# Changing a nanobody against a bacterial cyclophilin-like fold protein

The target was a bacterial cyclophilin-like fold protein, possibly one domain of it: MPDTVRLSIDYQTFEIALYDNATTRAMCAALPQTIAMTRWGGEYYGSFSTRIAVDSDRRSDFQPGEVALWPAGNAFCIFFGPTPVSTGETPRMASPGVAIGKIAGDIEALHEMDDDIVATLSK

Starting nanobody (both chains numbered sequentially): QVQLQESGGGLVQAGGSLRLSCAASGSSGVIKNMGWYRQAPGKQREFVAISLGGITVYAGSVKGRFTISRDNAKNTVYLQMNSLEPEDTAVYYCNVNHRSRQYWGQGTQVTVSA

Backbone model:
Amino acid sequence: MPDTVRLSIDYQTFEIALYDNATTRAMCAALPQTIAMTRWGGEYYGSFSTRIAVDSDRRSDFQPGEVALWPAGNAFCIFFGPTPVSTGETPRMASPGVAIGKIAGDIEALHEMDDDIVATLSK
Amino acid sequence: QVQLQESGGGLVQAGGSLRLSCAASGSSGVIKNMGWYRQAPGKQREFVAISLGGITVYAGSVKGRFTISRDNAKNTVYLQMNSLEPEDTAVYYCNVNHRSRQYWGQGTQVTVSA
């Protein structure tokens, strides 16, 4: 399993530093993935094309720049701000999910992107 | 700009049912992210039920009793509330997320008497 994966949206490229768990290993085995994503507050979410195994270690609160699996939708999530279910200024997932990793570096471009995007995850 | 119109609140005895509606107007295209939230006096607003691209999530306190549904042709979201309890008394708000903006309804009062 690699230490990082690439996230590409339009002409922007981000590197994701991966956590090590059953979900990240399953995701990496299914790469590349092209994911149609929809904005929900400070989050983009979109379903993986294949079922991704769900690790047992789940949480609902994330930090800006974290990416995660939302099991209810089999969805890849990119957090960059509070969502409608947040109780404060940090991102909160609609229901508990699995942390995949964190984008290294600047995430400000995510705030300016369209409501609907197409993301590619690759090694 | 999206305008939201909530309806269906009222006074009901414990064990009763209500159906809330929220119609969204003034939008271009289908609204994908719609939901219901509530605020009881002196408490923080909490989510009740949300539909994210057709995937539903319920607060634990209402699961099995409330059902969210939607009519995409009308950009309308519904909340069927069954087996109501006094603890469900609150102002219920519709929320939609569309075009990178959040929109909140004016709220509809639900009061559940013992």
């Amino acid at each position: 399993m690699p230490d990082t994966v690439r996230l590409s949206i339009d002409y922007q490229t981000f590197e994701i530093a991966l956590y090590d768990n059953a979900t990240t290993r399953a995701m990496c085995a299914a790469l590349p993935q092209t994911i149609a994503m929809t904005r929900w507050g400070g989050e983009y979410y979109g379903s993986f094309s294949t079922r991704i195994a769900v690790d047992s270690d789940r949480r609902s609160d994330f930090q800006p720049g974290e990416v995660a699996l939302w099991p209810a939708g089999n969805a890849f999530c990119i957090f960059f701000g509070p969502t409608p279910v947040s109780t404060g200024e940090t991102p909160r997932m609609a229901s508990p999910g699995v942390a995949i990793g964190k984008i290294a570096g600047d995430i400000e471009a995510l705030h300016e992107m369209d409501d609907d995007i197409v993301a590619t995850l690759s090694k | 700009q999206v305008q939201l119109q909530e309806s269906g609140g009222g006074l009901v005895q414990a064990g009763g049912s209500l159906r809330l509606s929220c119609a969204a107007s003034g939008s271009s295209g289908v609204i994908k992210n719609m939901g219901w939230y509530r605020q009881a006096p002196g408490k923080q607003r909490e989510f009740v039920a949300i539909s994210l691209g057709g995937i539903t999530v319920y607060a634990g306190s209402v699961k099995g009793r409330f059902t969210i549904s939607r009519d995409n042709a009308k950009n309308t979201v519904y909340l069927q509330m069954n087996s109501l309890e006094p603890e469900d008394t609150a102002v219920y708000y519709c929320n939609v997320n569309h075009r990178s903006r959040q929109y909140w309804g004016q709220g509809t009062q639900v009061t559940v008497s013992a």

Every structure and binding outcome here came from computer prediction, not measurement.

## Design 1: N33D, V57P

Together, N33D and V57P had a strongly negative predicted effect. In CDR1, N33 had packed against the target's W40 and hydrogen-bonded to its Y45 and R39 backbone. Aspartate, which lacks the amide's hydrogen-bond donor, kept only the Y45 bond. In CDR2, position 57 went from touching the target's W70 and A94 to touching W70, A72 and G73. The nanobody shifted, gaining some contacts while its I50 left the target's W40. The starting sequence remained the current lead.

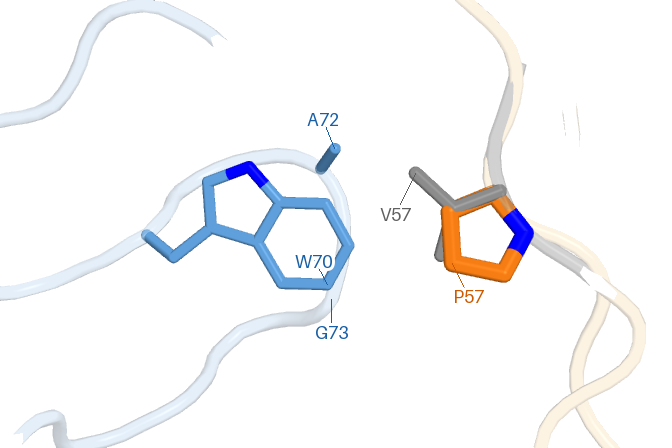
V57P near target W70, A72 and G73, with the old binder laid onto the new pose (old side chain gray, new orange, target blue). These views use one predicted model apiece and draw its polar contacts as dashes; the text follows the consensus of the predictions, so the two can differ.

## Design 2: N33Y, L52I, I55L, R99H

The predicted effect of N33Y, L52I, I55L and R99H was very negative. Previously, CDR2's L52 had rested against the target's W40, Y45 and W70, I55 against W70 and A72, and CDR3's R99 had bonded through its backbone to target D115. The variant had no reliable placement, so no single change could be blamed.

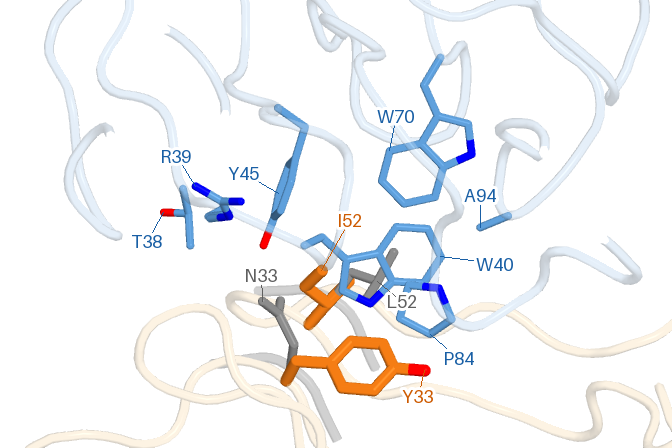
L52I and N33Y near target R39, W40, Y45 and W70.

## Design 3: K32G, L52M, N95Y, Q102K

Combining K32G, L52M, N95Y and Q102K gave a large negative predicted effect, and the binding position became uncertain. Glycine removed the CDR1 lysine that had packed on target T38 and formed a salt bridge with D116, one plausible cost. In CDR3, Q102 had lain against target P84, which N95 only grazed.

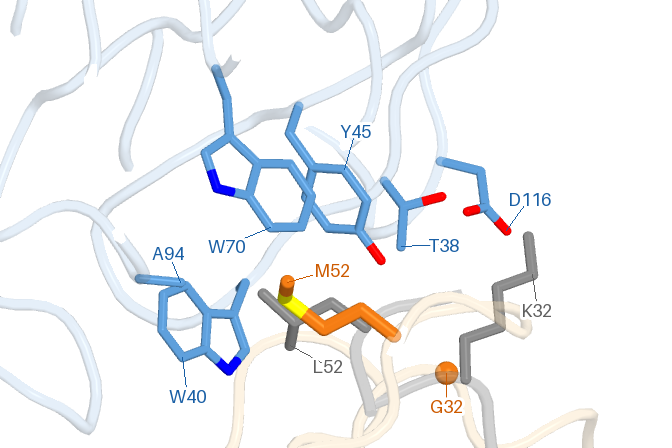
L52M and K32G near target T38, W40, Y45, W70 and D116, laid onto the earlier design's pose.

## Design 4: G29R

G29R had a positive predicted effect. The CDR1 glycine had made no consistent contact, and arginine just brushed the target's D116. Extra positive charge near that aspartate may have helped, though so faint a contact explained little. This became the current lead.

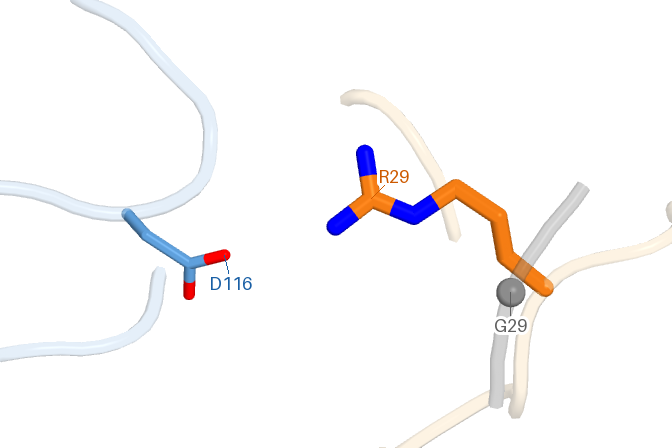
G29R near target D116.

## Design 5: K32L, N33V, I50F, I55T

For K32L, N33V, I50F and I55T, the predicted effect was sharply negative. The nanobody adopted a different pose. L32 lost the salt bridge to target D116, while V33 traded asparagine's hydrogen bonds for packing on target W70. CDR2's F50 reached W70 as well as W40, but T55 left the W70, A72 and G73 patch that isoleucine had covered in the current lead. Losing the polar CDR1 contacts may have let the binder move.

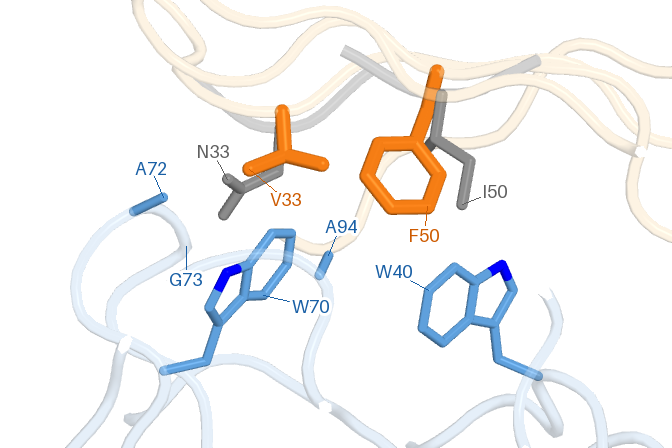
N33V and I50F near target W40, W70 and A72, with the old binder laid onto the new pose.

## Design 6: I55Y, R99T

I55Y with R99T was negative in its predicted effect. Tyrosine still met the target's W70 and G73 but missed A72, perhaps because a flat ring fitted poorly there. Threonine preserved the backbone bond to target D115 without arginine's packing against it. Either loss could have mattered.

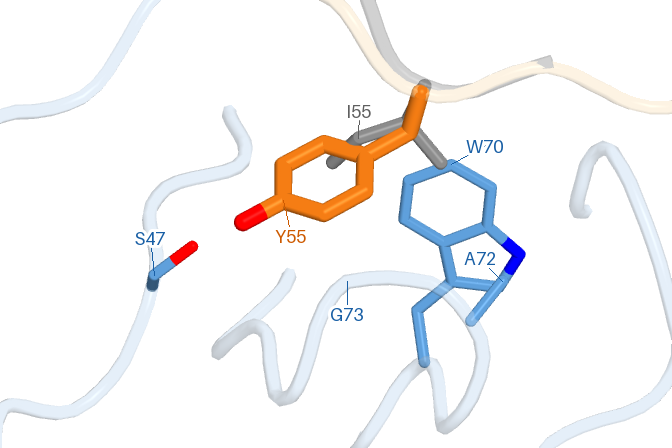
I55Y near target W70, A72 and G73.

## Design 7: L52M

On its own, L52M had a negative predicted effect. Methionine touched the same target aromatics, W40, Y45 and W70, and the binder's S100 even gained a hydrogen bond to target R39. The contacts did not explain the decline, although compact leucine may have fitted those rings better than a flexible chain.

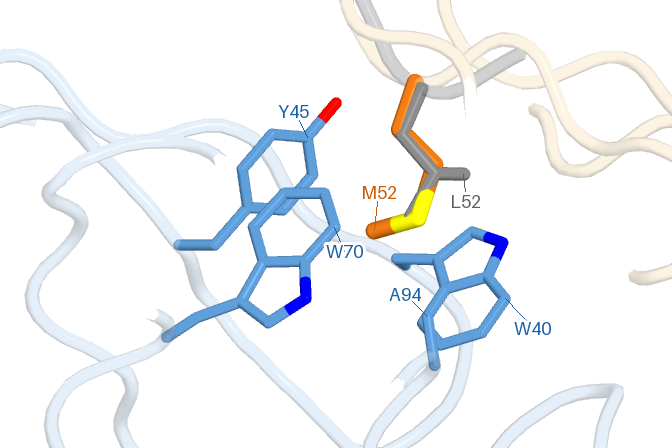
L52M near target W40, Y45 and W70.

## Design 8: L52A, R99Q

A heavily negative predicted effect followed L52A and R99Q, with no dependable pose. Alanine probably could not fill leucine's space among the target's aromatics. Glutamine could in principle keep the backbone bond to target D115, but the two changes were not separated.

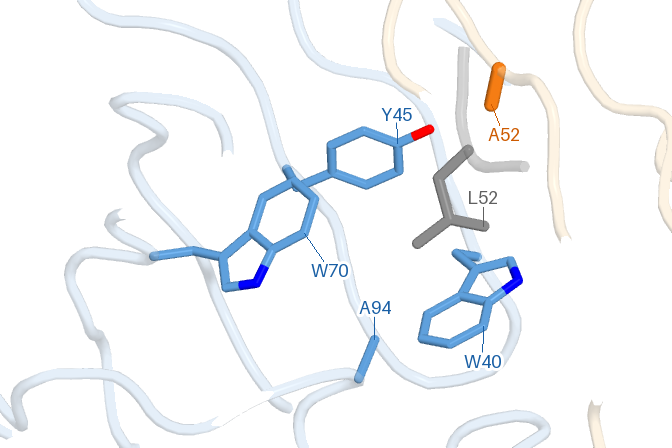
L52A near target W40, Y45 and W70.

## Design 9: N33I

N33I alone produced a strongly negative predicted effect, leaving the complex uncertain. Isoleucine's side chain cannot hydrogen-bond to the target's R39 backbone or Y45, which suggested that hydrophobic bulk beside W40 was no substitute for the amide.

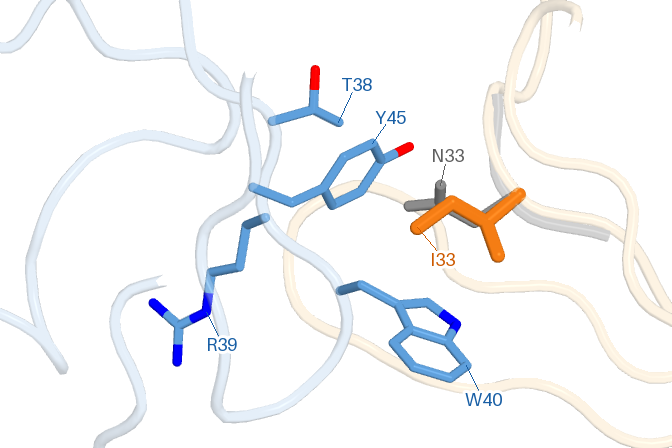
N33I near target R39, W40 and Y45, laid onto the earlier design's pose.

## Design 10: I55L

The predicted effect of I55L was large and negative. Leucine kept the target's W70 but lost A72 and G73, and a new bond from the binder's S100 to target R39 did not compensate. Since the two side chains are isomers, shape was the likely issue: isoleucine branches closer to the backbone.

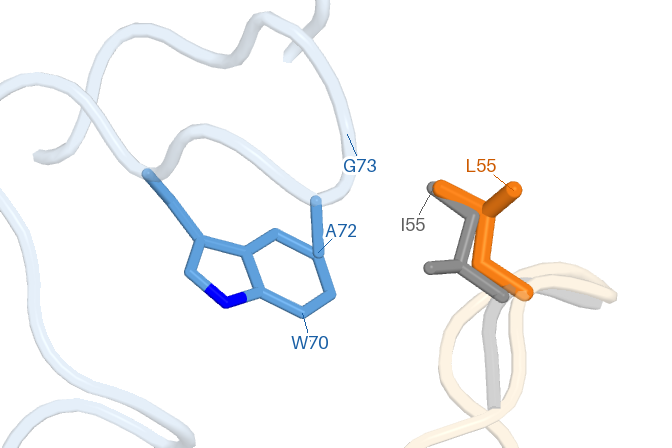
I55L near target W70, A72 and G73.

## Design 11: N33L, V57A

With N33L and V57A, the predicted effect was again very negative, and no trustworthy pose emerged. Leucine removed the hydrogen-bonding amide at 33, while alanine shortened the side chain that had lain against target W70 and A94.

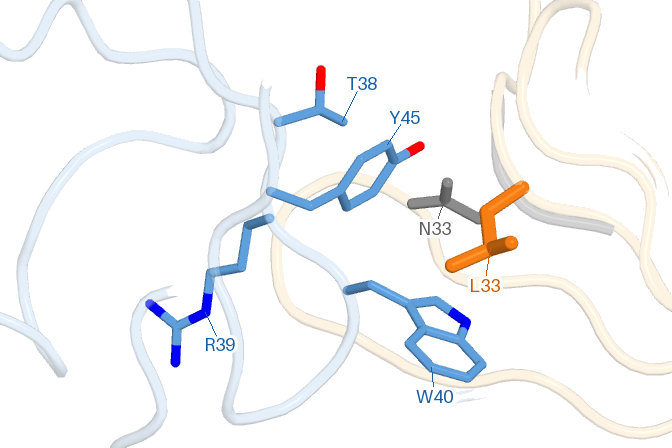
N33L near target R39, W40 and Y45, laid onto the earlier design's pose.

## Design 12: N33L

N33L by itself had a large negative predicted effect and also left the placement unresolved, so V57A was not needed for the previous drop. Leucine roughly resembles asparagine in shape, pointing to the polar bonds with target R39 and Y45 as what was missing.

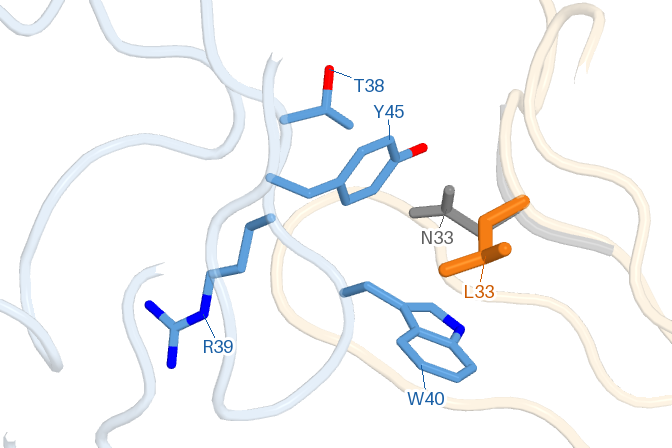
N33L near target R39, W40 and Y45, laid onto the earlier design's pose.

## Design 13: L52F, N97T

Pairing L52F with N97T made the predicted effect strongly negative. CDR3's N97 had packed on target W40 and bonded to the G41 backbone. Phenylalanine may have crowded the aromatics around position 52, but without a credible pose the cause stayed open.

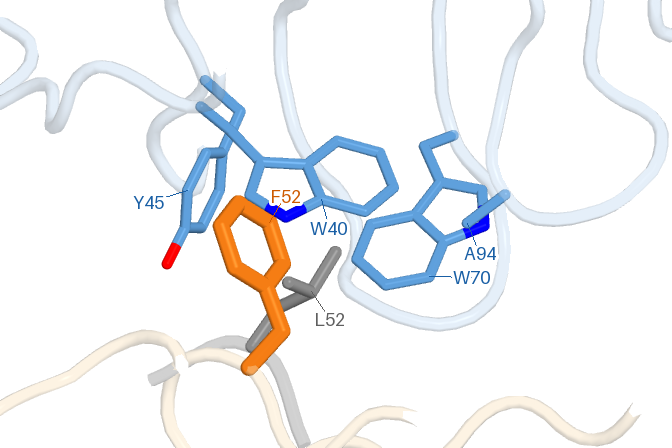
L52F near target W40, Y45 and W70.

## Design 14: G53N, S100K

G53N and S100K together had a positive predicted effect. In CDR2, N53 kept glycine's backbone bond to target Y45 and added packing against it. In CDR3, K100 gave up serine's side-chain bond to target D115 but retained the backbone bond and the packing on R39. It also reached target D114 and bonded to the backbones of E112 and M113.

Lysine plausibly suited this acidic stretch, despite the like charge of R39 nearby. Meanwhile, the binder's N97 lost its G41 bond, R99 its packing on D115, and Q102 its contact with P84. Neither change could be credited alone, and both entered the current lead.

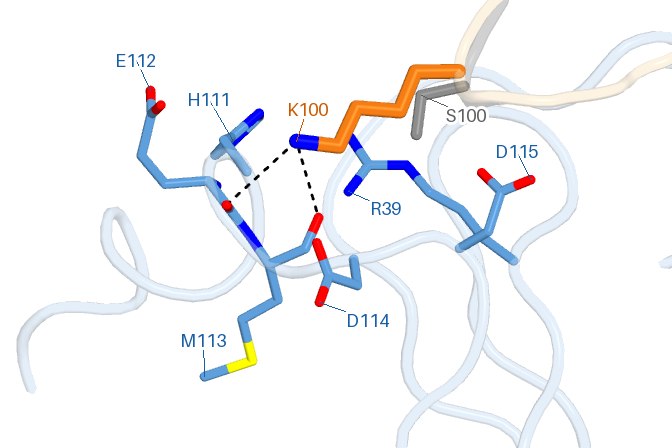
S100K near target R39, E112, M113, D114 and D115.

## Design 15: N53H

N53H came out negative in predicted effect. Histidine kept both the backbone bond and the packing with target Y45, so the contacts offered no explanation. The current lead kept asparagine.

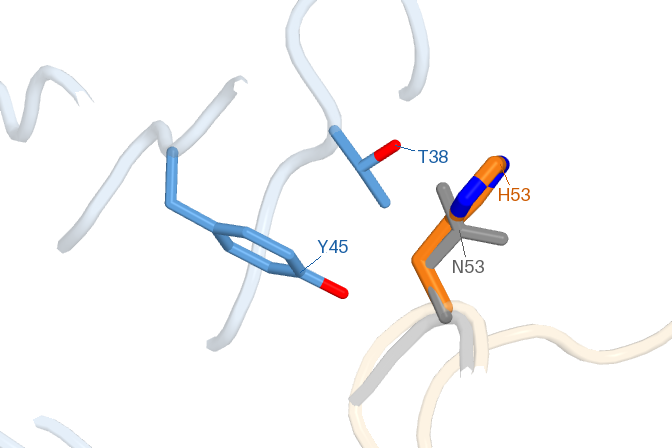
N53H near target T38 and Y45.

## Design 16: L52W, I55T

The predicted effect of L52W plus I55T was severely negative. Tryptophan left the target's W40 and W70 to lie against T38, Y45 and G46, and T55 made no lasting contact. The binder shifted, forming new framework contacts while its K32 and N33 lost their packing on target T38 and W40. Tryptophan was probably too bulky for leucine's site, and threonine may have been too polar for isoleucine's.

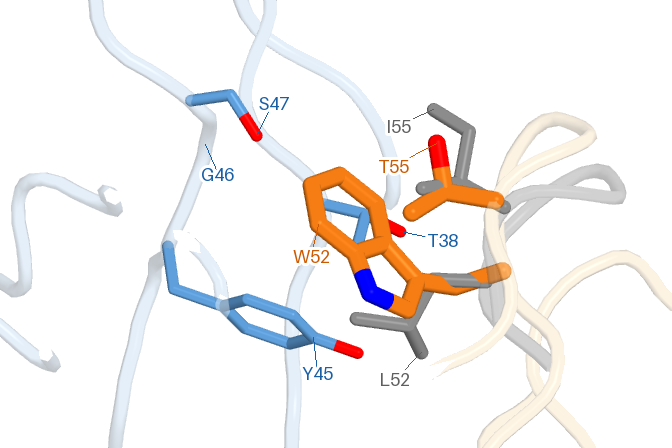
L52W and I55T near target T38, Y45 and G46, with the old binder laid onto the new pose.

## Design 17: I55V, T56L, N97S, R99N

I55V, T56L, N97S and R99N yielded a positive predicted effect. Valine, nonpolar and branched like isoleucine, still covered the target's W70, A72 and G73. CDR2 position 56 stayed clear of the target before and after. S97 only skimmed target R39, W40 and G41, where asparagine had packed on W40, and N99 kept the backbone bond to D115. The binder's Y37 and Q102 regained contact with target P84. The gain could not be assigned to one change, and all four were carried forward.

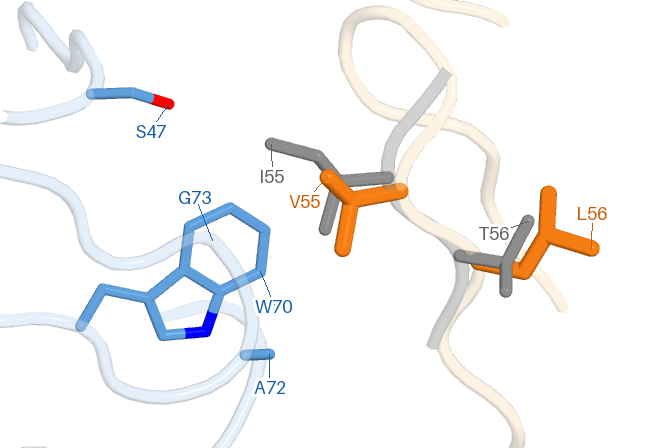
I55V and T56L near target S47, W70, A72 and G73.

## The best design and what the target wants

Design 17 was best overall, with a confidently modelled interface and a strongly positive predicted effect relative to the start. It carried G29R, G53N, I55V, T56L, N97S, R99N and S100K.

Final sequence: QVQLQESGGGLVQAGGSLRLSCAASGSSRVIKNMGWYRQAPGKQREFVAISLNGVLVYAGSVKGRFTISRDNAKNTVYLQMNSLEPEDTAVYYCNVSHNKRQYWGQGTQVTVSA

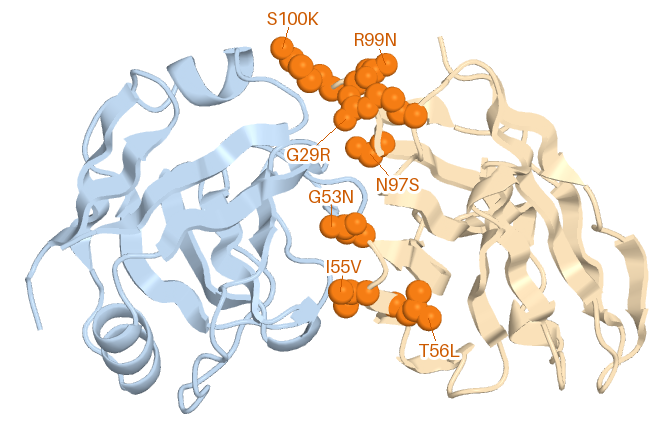
The final complex, target pale blue and binder pale orange, with changed side chains as orange spheres.

The predictions favored nonpolar binder side chains of modest size over the target's aromatic strand residues: L52 against W40, Y45 and W70, flanked by I50 and V57. Position 55 suited valine or isoleucine, which also reached target A72 and G73. Beside these, the binder's N33 supplied hydrogen bonds to target R39 and Y45, and asparagine was preferred to histidine at 53.

At the edges, the favored designs had K32 paired with target D116, arginine at 29, and lysine at 100 near the acidic loop. Backbone bonds from positions 99 and 100 held target D115. Framework Y37 and F47, with CDR3's Q102, covered the target's P84 and V85 loop.

The predictions argued most clearly against hydrophobic replacements for N33 and leucine at 55. Every design that replaced L52 or K32 also did worse, although only L52M isolated such a change.